# Substitutions in a nanobody against the QsdR regulatory domain

The target is the QsdR TetR regulatory C-terminal domain-containing protein from Aquisalimonas.

Target sequence: MTTETRQPGVGADGPETSAGQRYAAILRQARSMFLAQERLDIGEIAGRLGLSRITIYRHMGNREHLVSEVLWSLSRDTLERARADARAADEPGFIGVYRRYNQYLGESAAFLQFLREESAFALRLLTRPDGAVRVRLMAALQELLEEDAHQNGRQLHLDTQTLAYVIVCIGESYLYPLIAMHNEPDLDRATEVVDLLLRP

Starting nanobody, numbered sequentially rather than by an antibody scheme: QVQLVESGGGLVQPGGSLRLSCAASGFTFSDYAMTWVRQAPGKGPEWIAVISDQKALIRTDSTKGRFTISRDNAKNTLYLQMTSLKPEDTALYYCAKIDGFAGLSGYRGPGTQVTVSS

The predicted pose of the binder on its target:
Amino acid sequence: MTTETRQPGVGADGPETSAGQRYAAILRQARSMFLAQERLDIGEIAGRLGLSRITIYRHMGNREHLVSEVLWSLSRDTLERARADARAADEPGFIGVYRRYNQYLGESAAFLQFLREESAFALRLLTRPDGAVRVRLMAALQELLEEDAHQNGRQLHLDTQTLAYVIVCIGESYLYPLIAMHNEPDLDRATEVVDLLLRP
Amino acid sequence: QVQLVESGGGLVQPGGSLRLSCAASGFTFSDYAMTWVRQAPGKGPEWIAVISDQKALIRTDSTKGRFTISRDNAKNTLYLQMTSLKPEDTALYYCAKIDGFAGLSGYRGPGTQVTVSS
Repeated sequence: MTTETRQPGVGADGPETSAGQRYAAILRQARSMFLAQERLDIGEIAGRLGLSRITIYRHMGNREHLVSEVLWSLSRDTLERARADARAADEPGFIGVYRRYNQYLGESAAFLQFLREESAFALRLLTRPDGAVRVRLMAALQELLEEDAHQNGRQLHLDTQTLAYVIVCIGESYLYPLIAMHNEPDLDRATEVVDLLLRP
Repeated sequence: QVQLVESGGGLVQPGGSLRLSCAASGFTFSDYAMTWVRQAPGKGPEWIAVISDQKALIRTDSTKGRFTISRDNAKNTLYLQMTSLKPEDTALYYCAKIDGFAGLSGYRGPGTQVTVSS
């Protein structure tokens, strides 16, 4: 039975434990603050939840881990929304989902402000080969590629792991010029390049 | 299937008050941040407020001190309490489920009209 409903912020502990409930509350608060374009500060989160800073550290580790969990949680939800919208538009293949994901990401003032305001931190966090957000995104994209190949008969030129890696690298190249060169991101171009890459 | 249905709008005189409600179904309401957005004729959408499971987090400068967002997770309902209403608050008001970075492209209701006029 596949009755799993993903809950924001569920980590190592399940949602029914006191620790799991607190982790979820911290993550939900941090997500909301991030979307409000507030810099995620451990002390501020603790204050708003009536928790000690030590309690936040116990559940989330350091700020880097907290921000990673927030960004992944938001990205995962964005991807699920992109999947639903692509199906509704009768464009359920990988590129239909990827285009919408990139569109939603590029329209997010909160995400773009984070990239601008915390650029060195964001670059380190999001582009490290072993970074939690990057690894999870590659896995999600790989799953989408496999679904597309199976369900839509798409013929792929490379294995899905290699494709997912390359697609992530392409996205980074058109997203992070804001970080390095003070340019606007060009996620529409990233989508175009990925579309060409995936042509039979 | 995510469904959001707003209610509580209407015609009100300047200085008046209204309480908007948003009935949510089709998802685990308490797991998601929710927001109120308004759109005046000929203008782009404006994010009014965001609420997590515990506290309201965003207020625009134009509604600061006058509008209060709240939720009742037991009733799957989001609220917007509006006071000291002004003609410039005239707009279509809708609630939205926040799906990561998918702002107004995400799930939203059809809206409820608020008209502030003498």

Nothing here comes from experiment: the structures and the effects on binding are all computational predictions.

## Round 1: A33R and I58E

A33R in CDR1 and I58E in CDR2 together come out behind the starting design in the prediction. Both put a charge in place of a nonpolar side chain, but neither design has a reliable placement on the target, so contacts cannot explain the loss. The starting design remains the parent sequence.

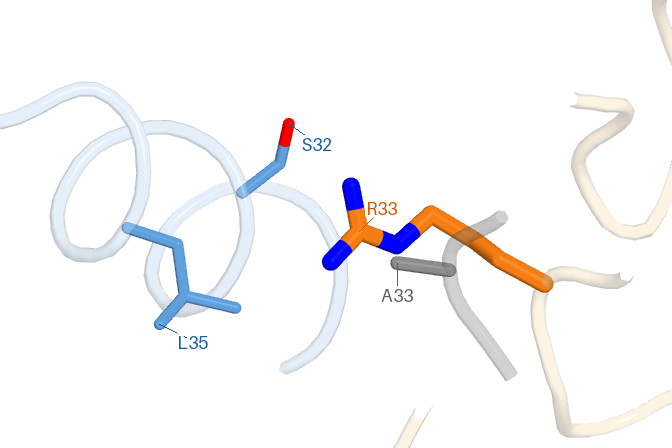
A33R is shown with target Ser32 and Leu35, with the old side chain in gray, the new one in orange and target residues in blue. The close-ups each come from a single predicted structure, whose polar contacts are dashed; some don't hold up in repeat predictions, and the text doesn't count them.

## Round 2: S30I and D53E

Combining S30I in CDR1 with D53E in CDR2 leaves the prediction essentially unchanged. One adds hydrophobic bulk and the other lengthens an acidic side chain, yet the nanobody still finds no definite orientation. Neither is kept.

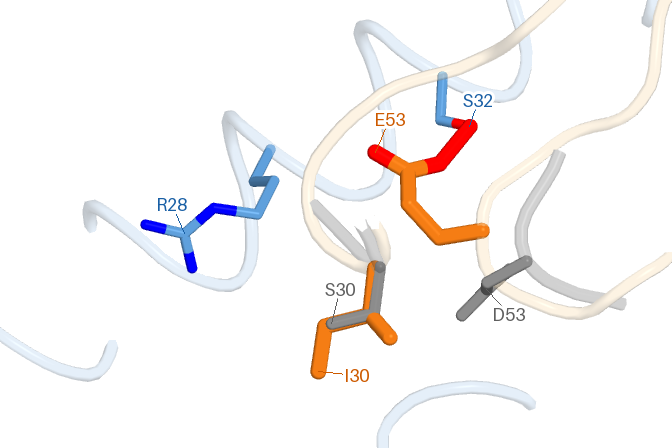
D53E and S30I appear with target Arg28 and Ser32, the old binder superimposed on the new pose.

## Round 3: D31L and F101N

With D31L in CDR1 and F101N in CDR3, the design underperforms in silico. It trades a carboxylate for a hydrophobic group and an aromatic ring for a small amide. The docking stays too uncertain to assign a cause, and both are dropped.

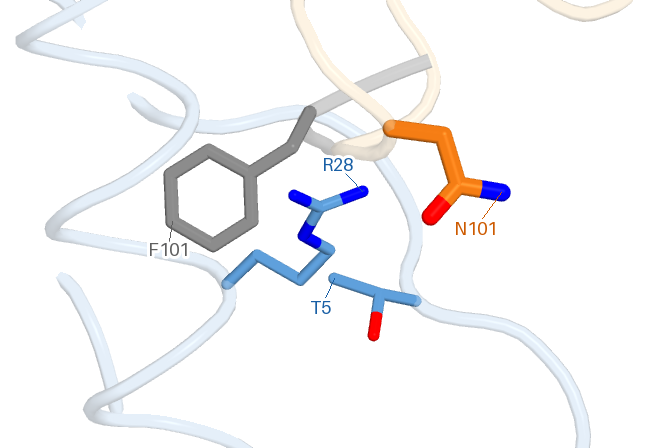
F101N is drawn with target Thr5 and Arg28, the old binder overlaid on the new pose.

## Round 4: Q54W and F101M

The predicted effect of Q54W in CDR2 with F101M in CDR3 is negative. One loop gains a bulky ring while the other loses one, again without a trustworthy interface to interpret. The parent sequence stands.

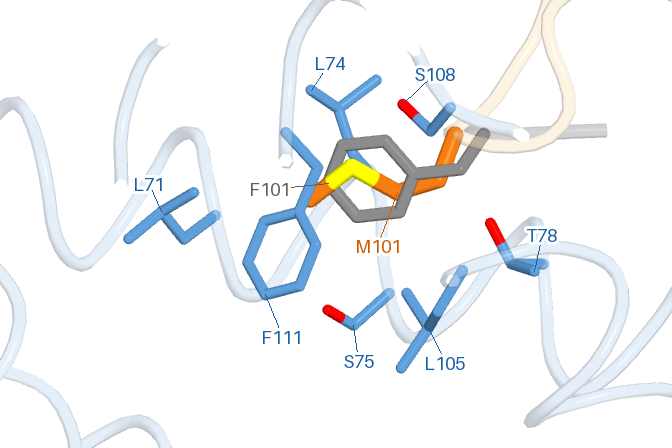
F101M is shown with target Leu71, Leu74, Ser75, Thr78, Leu105, Ser108 and Phe111.

## Round 5: K55I and S105H

K55I in CDR2 and S105H in CDR3 are predicted to stabilize the complex greatly, and a well-defined pose emerges. Binder Ile55 rests against target Gln29 and Arg48, while binder His105 lies against target Tyr104 and hydrogen-bonds to target Glu107.

Histidine offers both a flat ring and polar nitrogens, which plausibly suits this tyrosine and glutamate better than a short serine does. The two substitutions arrive together, however, so neither can claim the gain alone. Both enter the parent sequence.

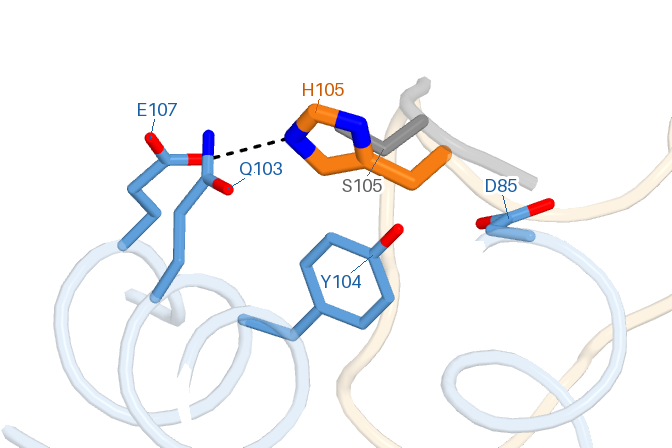
S105H appears with target Asp85, Gln103, Tyr104 and Glu107.

## Round 6: H105V and G106D

The nanobody carrying H105V and G106D in CDR3 is far less likely to bind, by the model, and its placement becomes uncertain. Valine cannot reproduce the hydrogen bond from binder His105 to target Glu107. Binder Gly106 only grazes target Arg81, but replacing a glycine may also restrict the loop. Either change could be responsible, and neither is retained.

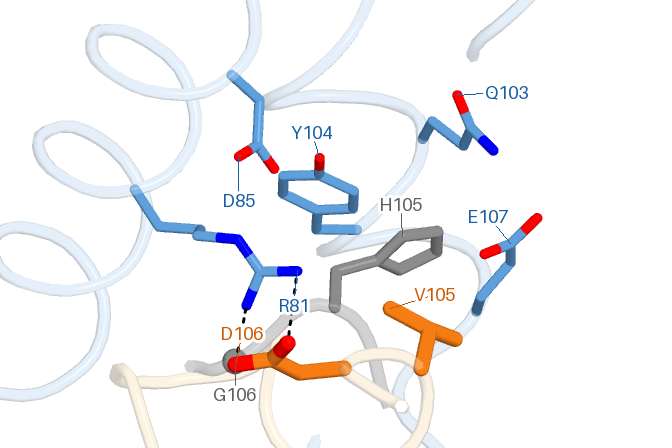
H105V and G106D are drawn with target Arg81, Asp85, Gln103, Tyr104 and Glu107.

## Round 7: I98V and F101I

I98V and F101I, both in CDR3, come out far behind in the prediction. In the parent sequence, Ile98 makes only glancing contact with target Arg31, Leu35 and Asp77. Binder Phe101, by contrast, nestles among target Phe34, Leu35, Leu74, Ser75, Thr78, Leu105, Ser108 and Phe111, with a backbone hydrogen bond to Thr78.

The variant has no dependable pose. The likelier cause is that a shorter, branched isoleucine fills this largely hydrophobic pocket poorly, although I98V may contribute. Both are discarded.

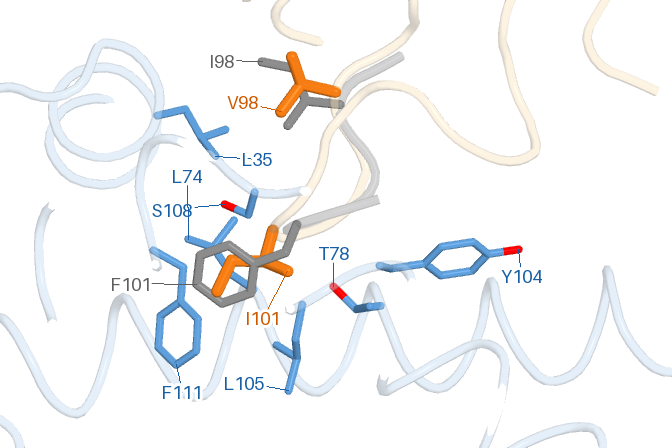
F101I and I98V are shown with target Leu35, Leu74, Thr78, Tyr104, Leu105, Ser108 and Phe111.

## Round 8: Q54K and G100D

Q54K in CDR2 with G100D in CDR3 outperforms the parent sequence in silico. Binder Gly100 only skims target Leu35, Leu74, Asp77 and Thr78, whereas Asp100 packs against target Asp77, Thr78 and Arg81 and forms a salt bridge with that arginine. Binder position 54 moves from brushing target Leu49 to lying along target Arg48.

The pose also shifts. Binder Asp31 meets target Arg28, binder Val50 meets target Ala36, and binder Ala33 gains a backbone hydrogen bond to target Ser32. In exchange, binder Asp53 loses its salt bridge to target Arg28, and binder Ile55 and Asp99 stop packing against target Gln29 and Arg81, respectively. The new charge pair is an attractive explanation, but it cannot be separated from Lys54 or the rearrangement. Both substitutions are carried forward.

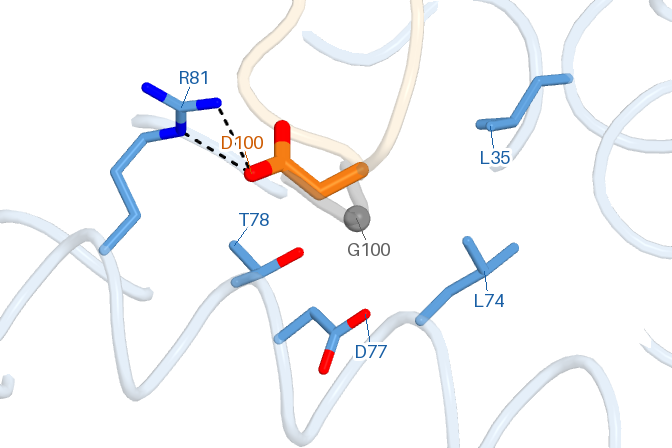
G100D appears with target Leu35, Leu74, Asp77, Thr78 and Arg81.

## Round 9: K54Q and A102W

Reverting CDR2 with K54Q while adding A102W in CDR3 is predicted to destabilize the complex severely. In the parent sequence, Lys54 contacts target Arg48 and Ala102 sits against target Tyr104; the variant cannot be placed reliably. Since Gln54 is compatible with a defined pose in round 5, suspicion falls on tryptophan being too large for the alanine's space. Neither is kept.

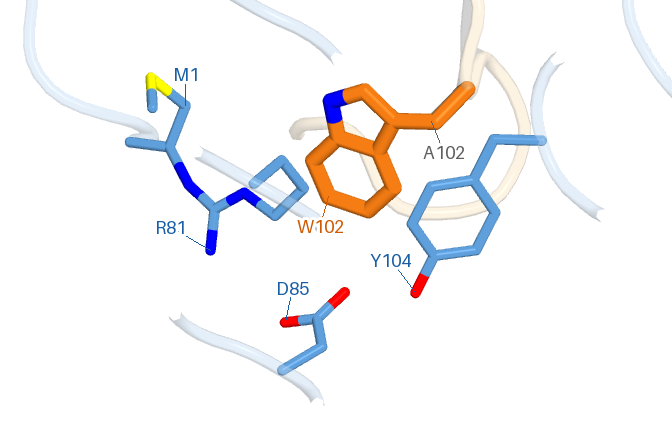
A102W is drawn with target Met1, Arg81, Asp85 and Tyr104.

## Round 10: L104W and H105Y

The predicted effect of L104W and H105Y in CDR3 is neutral. Binder Leu104 hardly reaches target Glu107, and tryptophan there makes no persistent contact. Binder Tyr105 preserves the histidine's packing against target Tyr104 and its hydrogen bond to Glu107, adding another to target Gln103. A different polar ring thus seems acceptable, but the pair brings no clear advantage and the parent sequence stays.

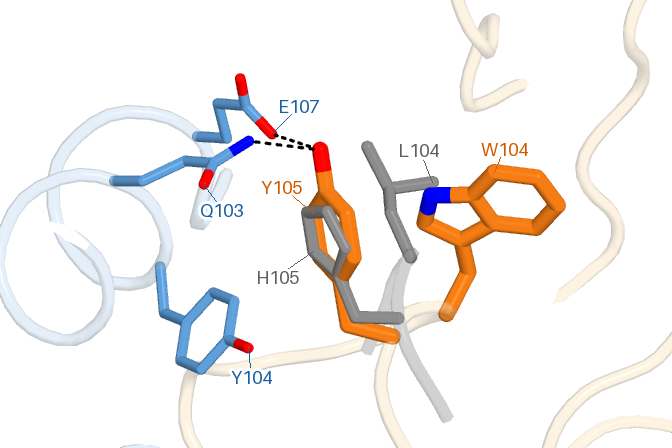
H105Y and L104W are shown with target Gln103, Tyr104 and Glu107.

## Round 11: H105S and G106D

H105S with G106D underperforms in silico. Binder Ser105 hydrogen-bonds to target Arg81 but gives up target Tyr104 and Glu107. Binder Asp106, like the glycine before it, only grazes Arg81 and forms no salt bridge. Elsewhere, binder Ala102 gains contact with that arginine, while binder Asp53 loses a salt bridge to target Arg48. The new contacts apparently fail to repay the losses, and the pair is dropped.

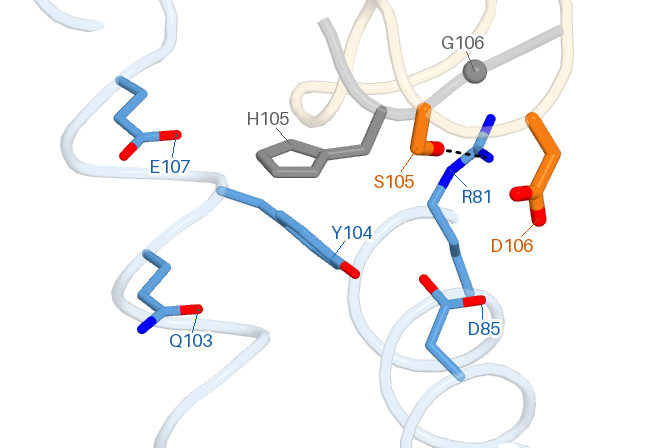
H105S and G106D appear with target Arg81, Asp85, Gln103, Tyr104 and Glu107.

## Round 12: A33E and F101M

A33E in CDR1 and F101M in CDR3 make the nanobody much less likely to bind, by the model, and no clear pose survives. Binder Ala33 is close enough to target Ser32 for a backbone hydrogen bond, so glutamate may crowd that approach. Methionine is hydrophobic but lacks the rigid ring that binder Phe101 inserts into the pocket. Either could explain the result, and neither is adopted.

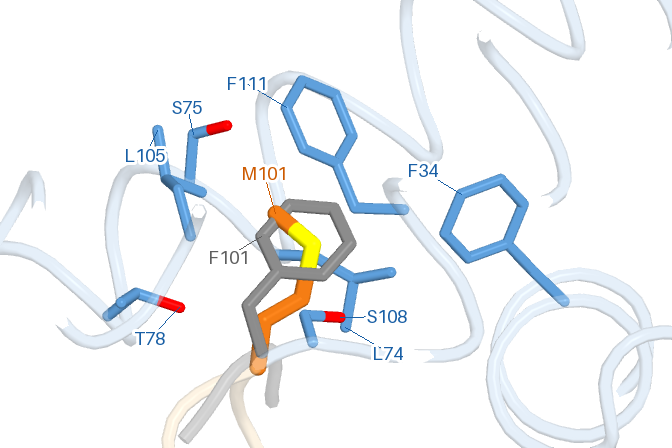
F101M is drawn with target Phe34, Leu74, Ser75, Thr78, Leu105, Ser108 and Phe111.

## Round 13: K54E and H105K

K54E and H105K come out about level with the parent sequence in the prediction. Binder Glu54 loses the lysine's contact with target Arg48 and finds no lasting replacement, while binder Ser52 gains a hydrogen bond to Arg48 and packing against target Ser32. Binder Lys105 still lies against target Tyr104, exchanging the Glu107 bond for packing and a backbone hydrogen bond with target Arg81.

A long aliphatic chain may stand in for the ring, though opposing effects could also be cancelling. The parent sequence is unchanged.

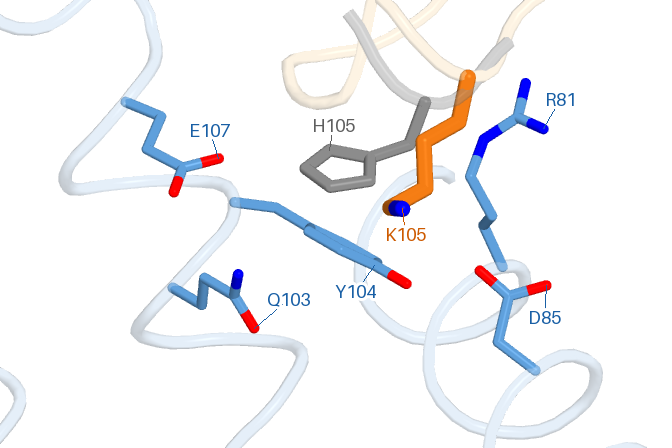
H105K is shown with target Arg81, Asp85, Gln103, Tyr104 and Glu107.

## Round 14: A33I and H105V

For A33I with H105V, the predicted effect is strongly negative, and the docking becomes unreliable. Isoleucine adds bulk where binder Ala33 approaches target Ser32, and valine removes the ring that engages target Tyr104 and Glu107. This echoes rounds 6 and 12, although neither valine at 105 nor a larger residue at 33 is tested alone. Both are discarded.

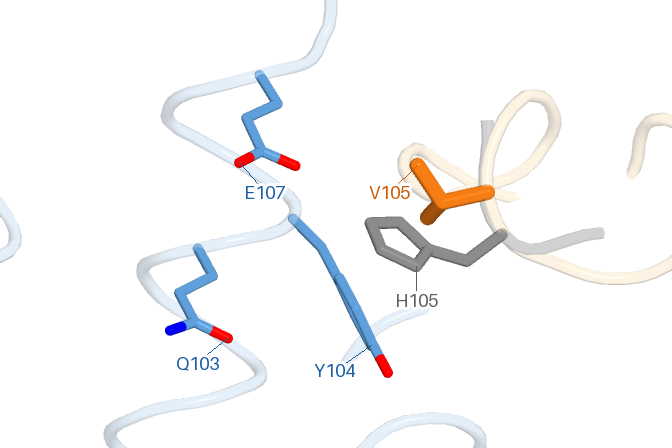
H105V appears with target Gln103, Tyr104 and Glu107.

## Round 15: S30K and I55K

S30K in CDR1 and the reversion I55K in CDR2 come out far ahead in the prediction. Binder position 30 has no consistent target contact as either serine or lysine, and binder Lys55 packs against target Glu38 just as Ile55 does.

The contacts therefore do not explain so large a gain. Lysine may suit the acidic neighbour better, but no salt bridge to it is seen. Both substitutions are kept, and the reversion shows that the modelled pose does not need Ile55 in this background.

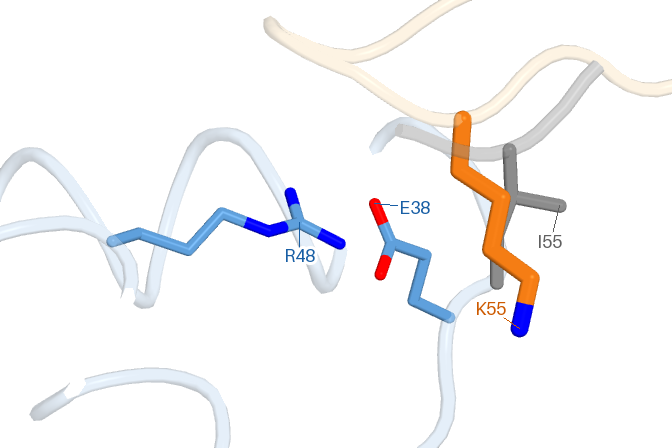
I55K is drawn with target Glu38 and Arg48.

## The design with S30K, Q54K, G100D and S105H

The round 15 design is the best overall, far outperforming the start in silico with a confidently modelled interface.

Final sequence: QVQLVESGGGLVQPGGSLRLSCAASGFTFKDYAMTWVRQAPGKGPEWIAVISDKKALIRTDSTKGRFTISRDNAKNTLYLQMTSLKPEDTALYYCAKIDDFAGLHGYRGPGTQVTVSS

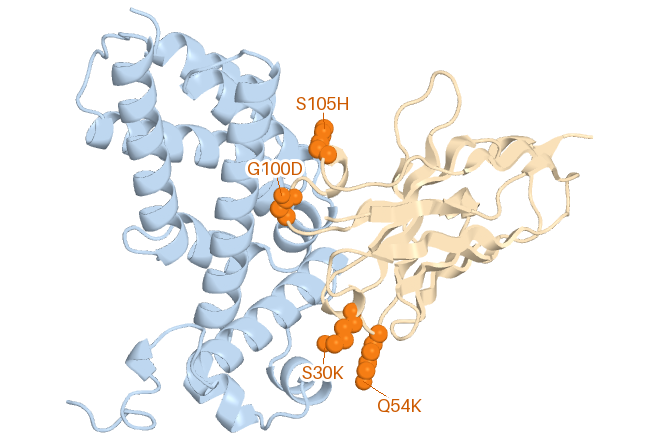
The whole final complex is shown with the target in pale blue, the binder in pale orange and side chains that differ from the start as orange spheres.

## What this target wants from a binder

The predictions favor a CDR3 that places Phe101 in the pocket lined by target Phe34, Leu35, Leu74, Leu105 and Phe111. Beside it, the binder's acidic Asp99 and Asp100 pair with target Arg31 and Arg81. Binder position 105 does best with a side chain that reaches target Tyr104: histidine is retained, and tyrosine and lysine appear tolerated.

Outside CDR3, the favored interface is largely polar. Binder Asp31 and Asp53 form salt bridges with target Arg28 and Arg48, binder Ser52 hydrogen-bonds to target Glu38 and Arg48, and binder Lys55 lies against Glu38. Binder Trp47, Val50 and Leu57 add packing against target Ala109, Ala36 and Gln37, respectively.

The predictions argue against replacing binder Phe101, enlarging Ala33 or Ala102, or shortening position 105 to serine or valine, and both designs with Asp106 fall behind. Each of these cautions is an inference from paired substitutions.